# Designing a nanobody against a Cyanovirin-N domain-containing protein

The target is a Cyanovirin-N domain-containing protein from leotiomyceta.

Target sequence, possibly a single domain: MHFQTLLPAAVLLLATTVQGAHITWKRHSTNTCNDSGGQWHQATPGQCNALSETDRAIEIYVDDRNCNFVAYANQGCTGAVQHKYHGRGCHDMRSNDWSLRMEC

Starting nanobody, numbered sequentially along the chain: QVQLQESGGGLEQPGGSLRLSCATSGVPLSLLNPGWYRQAPGKQRELVATFEDADTIRYADFVEGRFTISRDNAKNTVYLQMNGLRPEDTAVYYCHALLLNLATLAVYEYWGQGTQVTVSS

A model of the two together, with the target as the first chain:
């Protein structure tokens, strides 16, 4: 237990303010998300996530109410915006997506 | 720690039925999104059925209405009723569960040991 020397009131307030933008997601090698998929990840704003040729879909388990997971044509979240993903569930990546970034 | 233990596998004839059970422990089943996967020899593990939340179930297309997932939260048990069995349903069936940490939004993934289902030709 690492010092959750949490001050009673301060900790409660900090917990509510830290509930910032998050998307919990994973990559899938099928377009239906019926494979077991990769690891679950928590995305944060500005973080670029690489995709590979074998990534056919993403699954969003926890979405963020004010953000999109934006797909780009090139690695490093550069090039044309291909699509904007939002909402829980399986998202078939029908565009030529090579990177993703959560953008709010 | 969450543990999942399957039972109910066995040998069946084509057209037959089996009911798989998955006993869950470590946290109440009501906090989990449970499901079933299967893996045939030489194939990747694939979804059979899953609860996506308390009221939403997703089935793989190959199920074609033959299988039904259900849960009894009071008994901490998840079921897979398998009807109309076919030789291609032969696989190890795995109980699966997701646990969402509401404070961090992290997802934890758990797997059972598997139970063999064999449908004779």
């Amino acid at each position: 237990m690492h010092f959750q020397t949490l001050l009673p009131a301060a900790v409660l307030l900090l917990a509510t303010t830290v509930q910032g933008a998050h998307i919990t997601w994973k990559r899938h090698s099928t377009n239906t998300c019926n494979d077991s998929g990769g690891q679950w990840h928590q995305a944060t704003p500005g973080q670029c996530n690489a995709l590979s040729e074998t990534d056919r879909a993403i699954e969003i388990y926890v979405d963020d109410r004010n953000c999109n997971f934006v797909a780009y044509a090139n690695q490093g979240c550069t090039g044309a915006v291909q699509h904007k993903y939002h909402g829980r569930g399986c998202h078939d990546m029908r565009s030529n997506d090579w990177s993703l970034r959560m953008e709010c | 720690q969450v543990q999942l233990q399957e039972s109910g596998g066995g040998l069946e004839q084509p057209g037959g039925s089996l009911r798989l059970s998955c006993a869950t422990s470590g946290v109440p089943l009501s906090l989990l999104n449970p499901g079933w996967y299967r893996q045939a020899p030489g194939k990747q593990r694939e979804l059979v059925a899953t609860f996506e939340d308390a009221d939403t179930i997703r089935y793989a297309d190959f199920v074609e209405g033959r299988f039904t997932i259900s849960r009894d939260n009071a008994k901490n048990t998840v079921y897979l009723q398998m009807n109309g069995l076919r030789p291609e349903d032969t696989a190890v069936y795995y109980c699966h569960a997701l646990l969402l940490n509401l404070a961090t939004l992290a997802v934890y993934e758990y797997w059972g040991q598997g139970t063999q289902v064999t449908v004779s030709s």

Every structure and binding effect described here is predicted by computation rather than measured.

## The CDR loops around target Tyr61

Q: How does Asn33Ser/Ala106Val compare with the starting nanobody?

A: It is predicted to impair binding. In CDR1, Ser33 keeps the hydrogen bond that Asn33 makes to target Tyr61 and also rests against that residue. In CDR3, Val106 only grazes target Gln42, as alanine does. These contacts do not explain the setback, and the starting nanobody remains the working design.

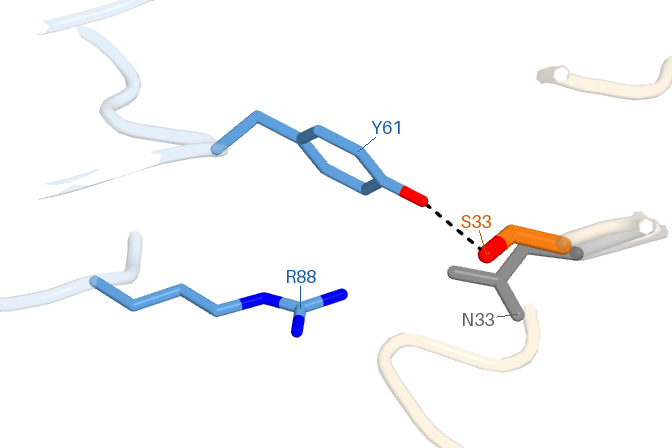
Asn33Ser beside target Tyr61 and Arg88, with the old side chain gray, the new one orange and target residues blue. The close-ups each come from a single predicted structure, whose polar contacts are dashed; only those that persist from model to model count as bonds in the text.

Q: What does Asp53Trp/Ala103Val do?

A: It is predicted to improve binding. In CDR2, Asp53 forms a salt bridge with target Arg88, whereas Trp53 lies against target Tyr61 and Arg88 and hydrogen-bonds to the Tyr61 backbone. Binder Glu52 loses a backbone hydrogen bond to that arginine.

Tryptophan's broad ring and NH donor may more than repay these losses. CDR3 position 103 has no lasting target contact either way, so Trp53 is the likelier contributor, though it is not isolated here. Both replacements enter the working design.

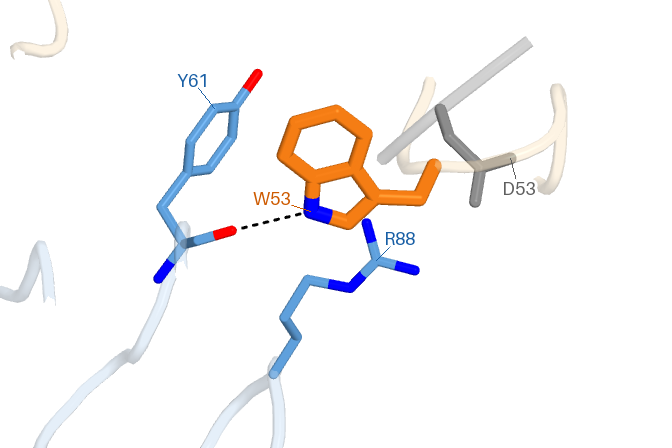
Asp53Trp with target Tyr61 and Arg88.

Q: How does Leu98Met/Val107Gln in CDR3 fare?

A: It comes out far behind in the prediction. In the working design, Leu98 and Val107 both sit against target Trp40 and Tyr61, and Val107 also meets target Thr24. The variant cannot be placed reliably on the target, so its contacts are unknown. A flexible methionine and a polar glutamine may cover this aromatic surface less well than branched hydrophobic residues do.

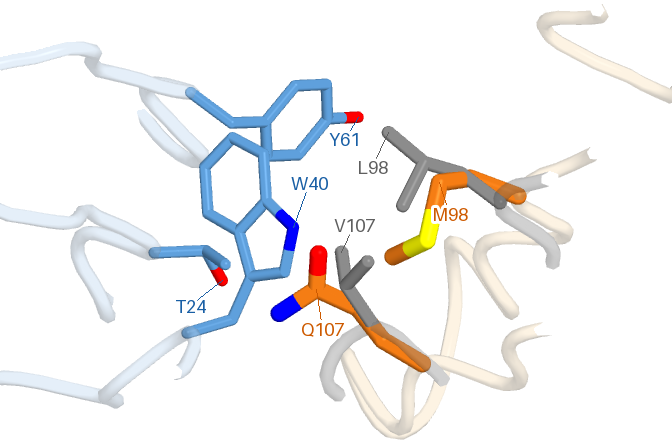
Leu98Met/Val107Gln with target Thr24, Trp40 and Tyr61.

Q: What follows from Asn33Met/Thr104Arg?

A: This design is expected to be a much weaker binder. Beforehand, binder Asn33 hydrogen-bonds to target Tyr61, and Thr104 in CDR3 has a backbone hydrogen bond to target Gln42. The variant yields no trustworthy bound structure. Losing the polar amide at 33 is a possible cause, but so is adding a long, charged side chain at 104.

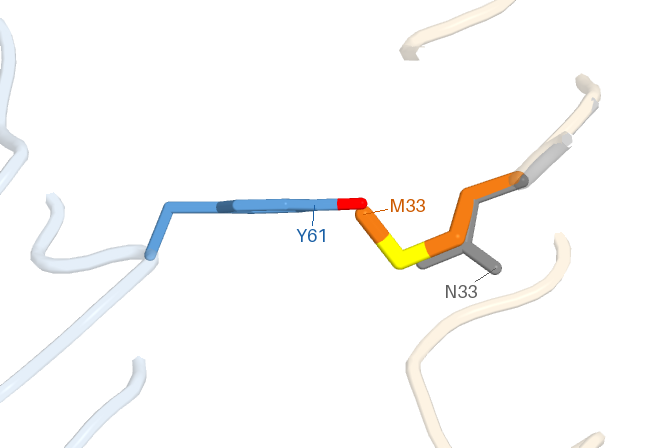
Asn33Met near target Tyr61, with the variant overlaid on the earlier design's pose.

Q: What is the effect of Trp53Phe/Leu100Met?

A: The pair is predicted to diminish binding. Phe53 still touches target Arg88 but loses both the packing and the backbone hydrogen bond with target Tyr61. In CDR3, Leu100 contacts target Val62, whereas Met100 contacts Tyr61. Phenylalanine's lack of a ring NH may matter, although either replacement could contribute.

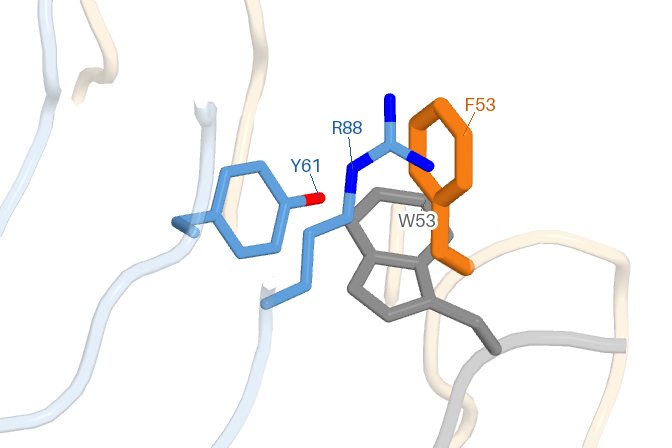
Trp53Phe beside target Tyr61 and Arg88.

Q: And Trp53Asn/Leu100Phe, at the same positions?

A: It is predicted to impair binding severely. With no dependable model of the complex, the fate of Trp53's contacts with target Tyr61 and Arg88, and of Leu100's with target Val62, is unknown. Asparagine can donate a hydrogen bond but offers little surface for packing, and a rigid ring at 100 may fit poorly.

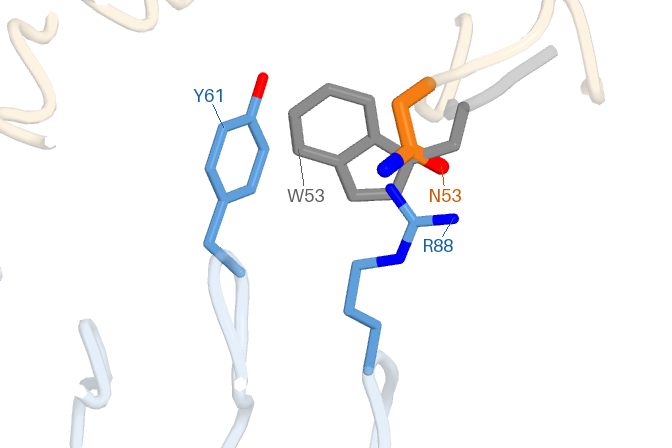
Trp53Asn with target Tyr61 and Arg88, the variant superimposed on the earlier design's pose.

Q: Where does Leu98Phe/Ala106Leu stand against the working design?

A: It falls far behind in the prediction. Phe98 keeps leucine's contact with target Tyr61 but loses target Trp40, while position 106 still only brushes target Gln42. Binder Val107 comes away from target Thr24 and Tyr61, and binder Leu100 gains contact with Tyr61. The added bulk seems to disturb how CDR3 sits.

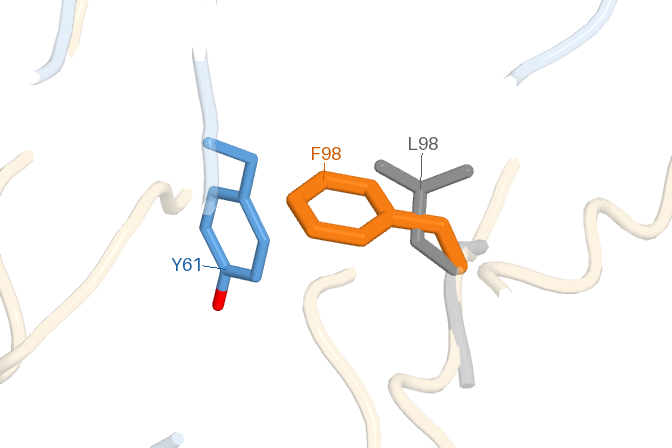
Leu98Phe near target Tyr61, with the old binder overlaid on the new pose.

Q: What does Trp53Val do on its own?

A: It is predicted to be harmful. Val53 still touches target Tyr61 and Arg88, and binder Leu100 gains contact with Tyr61, but the hydrogen bond to the Tyr61 backbone disappears. This single replacement suggests that hydrophobic contact is only part of what tryptophan supplies, with its NH or its size providing the rest.

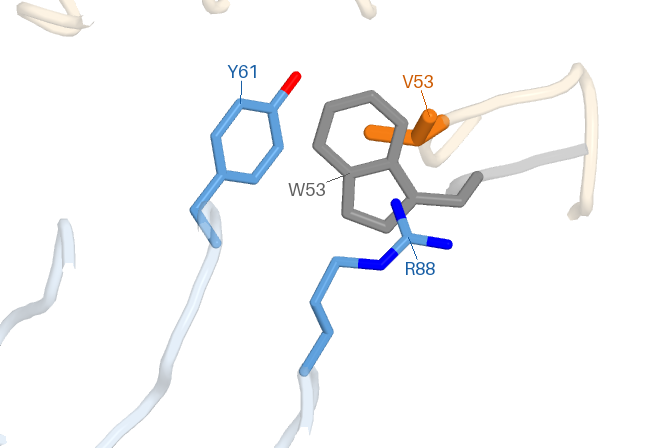
Trp53Val with target Tyr61 and Arg88.

Q: How does the nanobody respond to Asn33Asp?

A: The replacement is predicted to boost binding. Asp33 hydrogen-bonds to target Tyr61 just as Asn33 does, so the contacts alone do not explain the gain. A carboxylate of nearly the same shape as the amide may be a stronger acceptor for the tyrosine hydroxyl. Asp33 joins the working design.

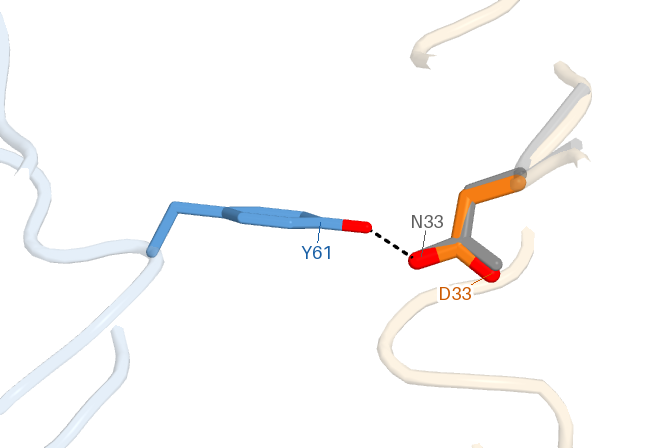
Asn33Asp beside target Tyr61.

Q: What happens with Leu98Pro?

A: A much weaker binder is expected. Pro98 touches target Tyr61 but no longer reaches target Trp40. Binder Trp53 also loses its hydrogen bond and packing with Tyr61, and binder Leu105 loses contact with target Val62. Proline is short and restricts the backbone, so a change in the shape of CDR3 may spread across the interface.

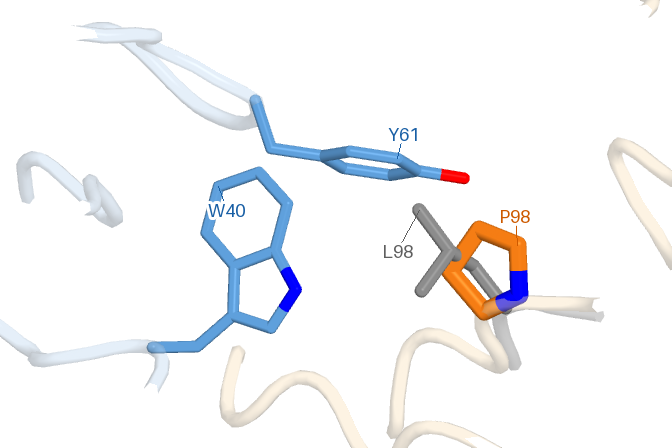
Leu98Pro with target Trp40 and Tyr61.

## CDR2 and target Glu59

Q: How does Trp53Tyr/Arg58Leu fare?

A: It is predicted to be very harmful. Trp53 contacts target Tyr61, Arg88 and Gly89 and bonds to the Tyr61 backbone, whereas Tyr53 retains only the Arg88 contact. Binder Arg58 has a hydrogen bond to target Asn34 and a salt bridge with target Glu59, while nonpolar Leu58 makes no stable contact. Both sets of losses plausibly contribute.

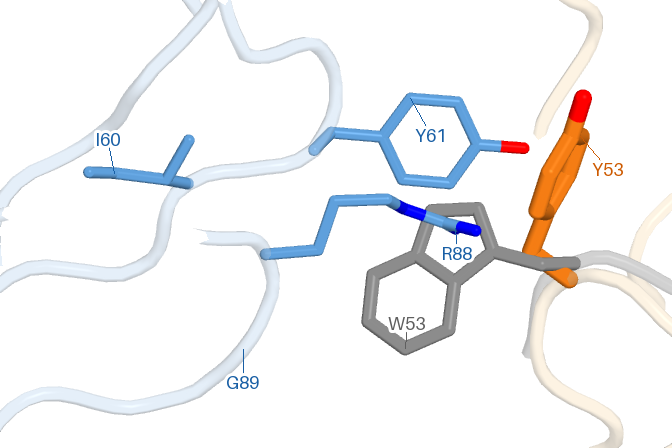
Trp53Tyr among target Ile60, Tyr61, Arg88 and Gly89.

Q: What comes of Glu52Arg/Leu102Glu?

A: This design comes out ahead in the prediction. Binder Glu52 puts a negative charge close to target Glu59, whereas Arg52 forms a salt bridge with it and leans against target Tyr61. CDR3 position 102 has no persistent contact before or after, and binder Leu100 loses its contact with target Val62.

Turning repulsion into attraction is the likeliest explanation, though Arg52 is not tested alone. The working design takes on both replacements.

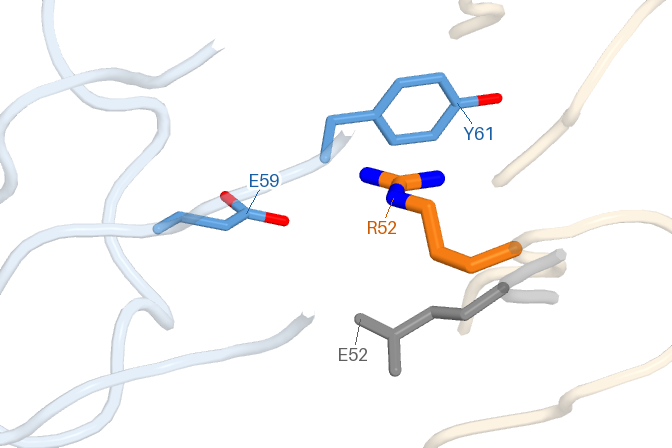
Glu52Arg with target Glu59 and Tyr61.

## CDR3 near target Gln42, and the neighboring loops

Q: What is the outcome of Ala106Pro?

A: It is predicted to diminish binding sharply. Proline, like alanine, only skims target Gln42, and binder framework Arg45 gains packing and a backbone-to-backbone hydrogen bond with target Ser36. These contacts do not account for the drop. Proline may strain the backbone between binder Leu105 and Val107, which both engage the target.

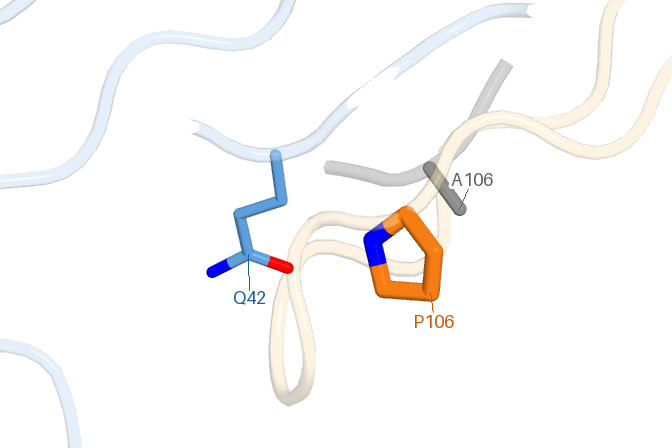
Ala106Pro near target Gln42.

Q: What does Asp33Phe do in CDR1?

A: It is predicted to impair binding greatly. Both side chains rest against target Tyr61, but only aspartate hydrogen-bonds to it. Elsewhere in the binder, Arg52 gains a backbone hydrogen bond to Tyr61, Trp53 reaches target Gly89, and Leu100 shifts from Tyr61 to target Val62. These gains evidently do not compensate, which suggests that position 33 suits a compact hydrogen-bond acceptor.

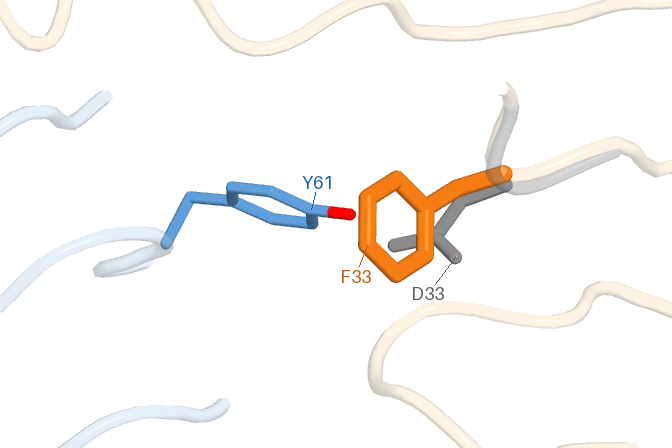
Asp33Phe beside target Tyr61.

Q: How does Ala54Thr/Val103Glu compare?

A: It is predicted to be harmless, leaving binding about the same. Neither position 54 in CDR2 nor 103 in CDR3 holds a lasting target contact before or after, which may explain why added polarity is tolerated. Binder Leu100 regains contact with target Val62, but the pair is not carried forward.

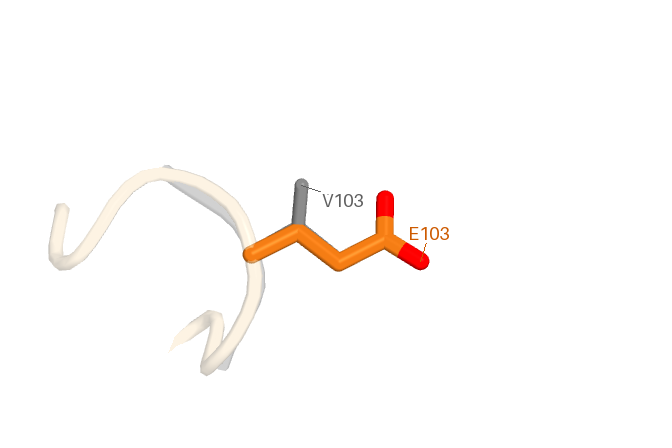
Val103Glu, with no target residue near enough to be drawn.

Q: What results from Leu98Tyr/Leu105Thr?

A: The design is expected to be a far weaker binder. Tyr98 keeps contact with target Trp40 and Tyr61, but binder Glu109 loses its own with Trp40. Thr105 retains the backbone bond to target Thr24, adds hydrogen bonds to target Thr24 and Gln42, and trades contact with target His22 for target Val62, which binder Leu100 also reaches.

Crowding at 98 or the loss of hydrophobic surface at 105 could be responsible. Added hydrogen bonds do not guarantee a better prediction, and the working design stays as it is.

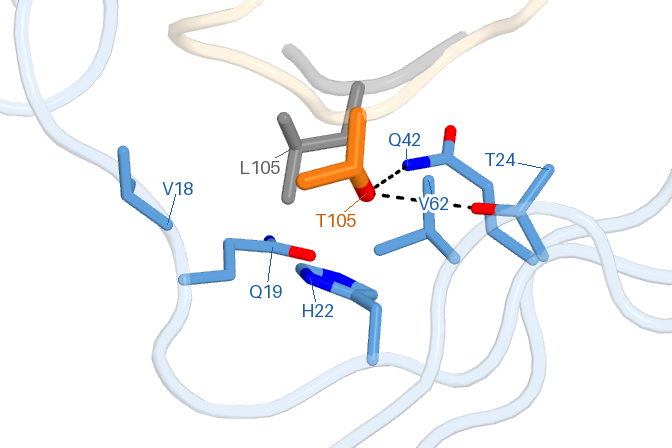
Leu105Thr with nearby target residues, including His22, Thr24, Gln42 and Val62.

## The whole interface

The best design overall carries Asn33Asp/Glu52Arg/Asp53Trp/Leu102Glu/Ala103Val. It is predicted to bind far better than the starting nanobody, and its interface is modelled with confidence.

Its sequence: QVQLQESGGGLEQPGGSLRLSCATSGVPLSLLDPGWYRQAPGKQRELVATFRWADTIRYADFVEGRFTISRDNAKNTVYLQMNGLRPEDTAVYYCHALLLNEVTLAVYEYWGQGTQVTVSS

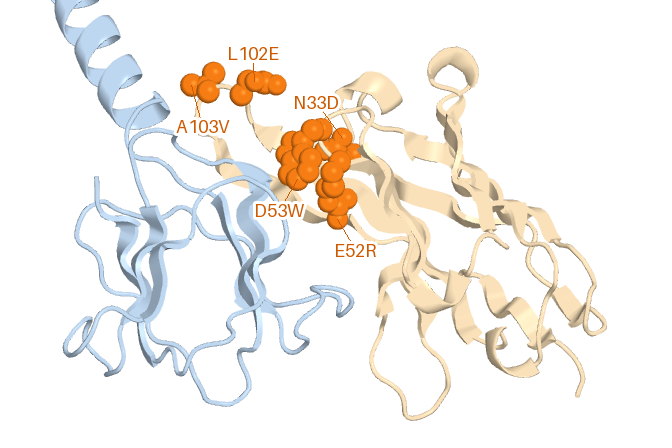
The final complex, with the target pale blue, the binder pale orange and side chains that differ from the start as orange spheres.

The predictions favor a binder that surrounds target Tyr61. Binder Asp33 offers it a compact hydrogen-bond acceptor, while Trp53 bonds to its backbone and also covers target Arg88. A positive side chain at binder position 52 appears to suit target Glu59. In CDR3, the preferred design keeps branched hydrophobic residues: Leu98 and Val107 against target Trp40 and Tyr61, Leu100 against Tyr61, and Leu105 against target His22.

Around this center, binder Arg58 hydrogen-bonds to target Thr32 and Asn34, and binder Thr104 and Leu105 make backbone bonds to target Gln42 and Thr24, respectively. The salt bridge from binder Glu109 to target Lys26 is retained but untested, as are the framework contacts of Leu47 with target Asn34 and of Tyr37 and Trp111 with target Ser36.

The predictions argue most directly against proline at binder positions 98 or 106, phenylalanine at 33 and valine at 53. Paired replacements also caution against other substitutes for Trp53 or Leu98, polar residues at 105 or 107, and removing Arg58. Binder positions 54, 102 and 103, which lack stable target contacts, appear to leave the most freedom.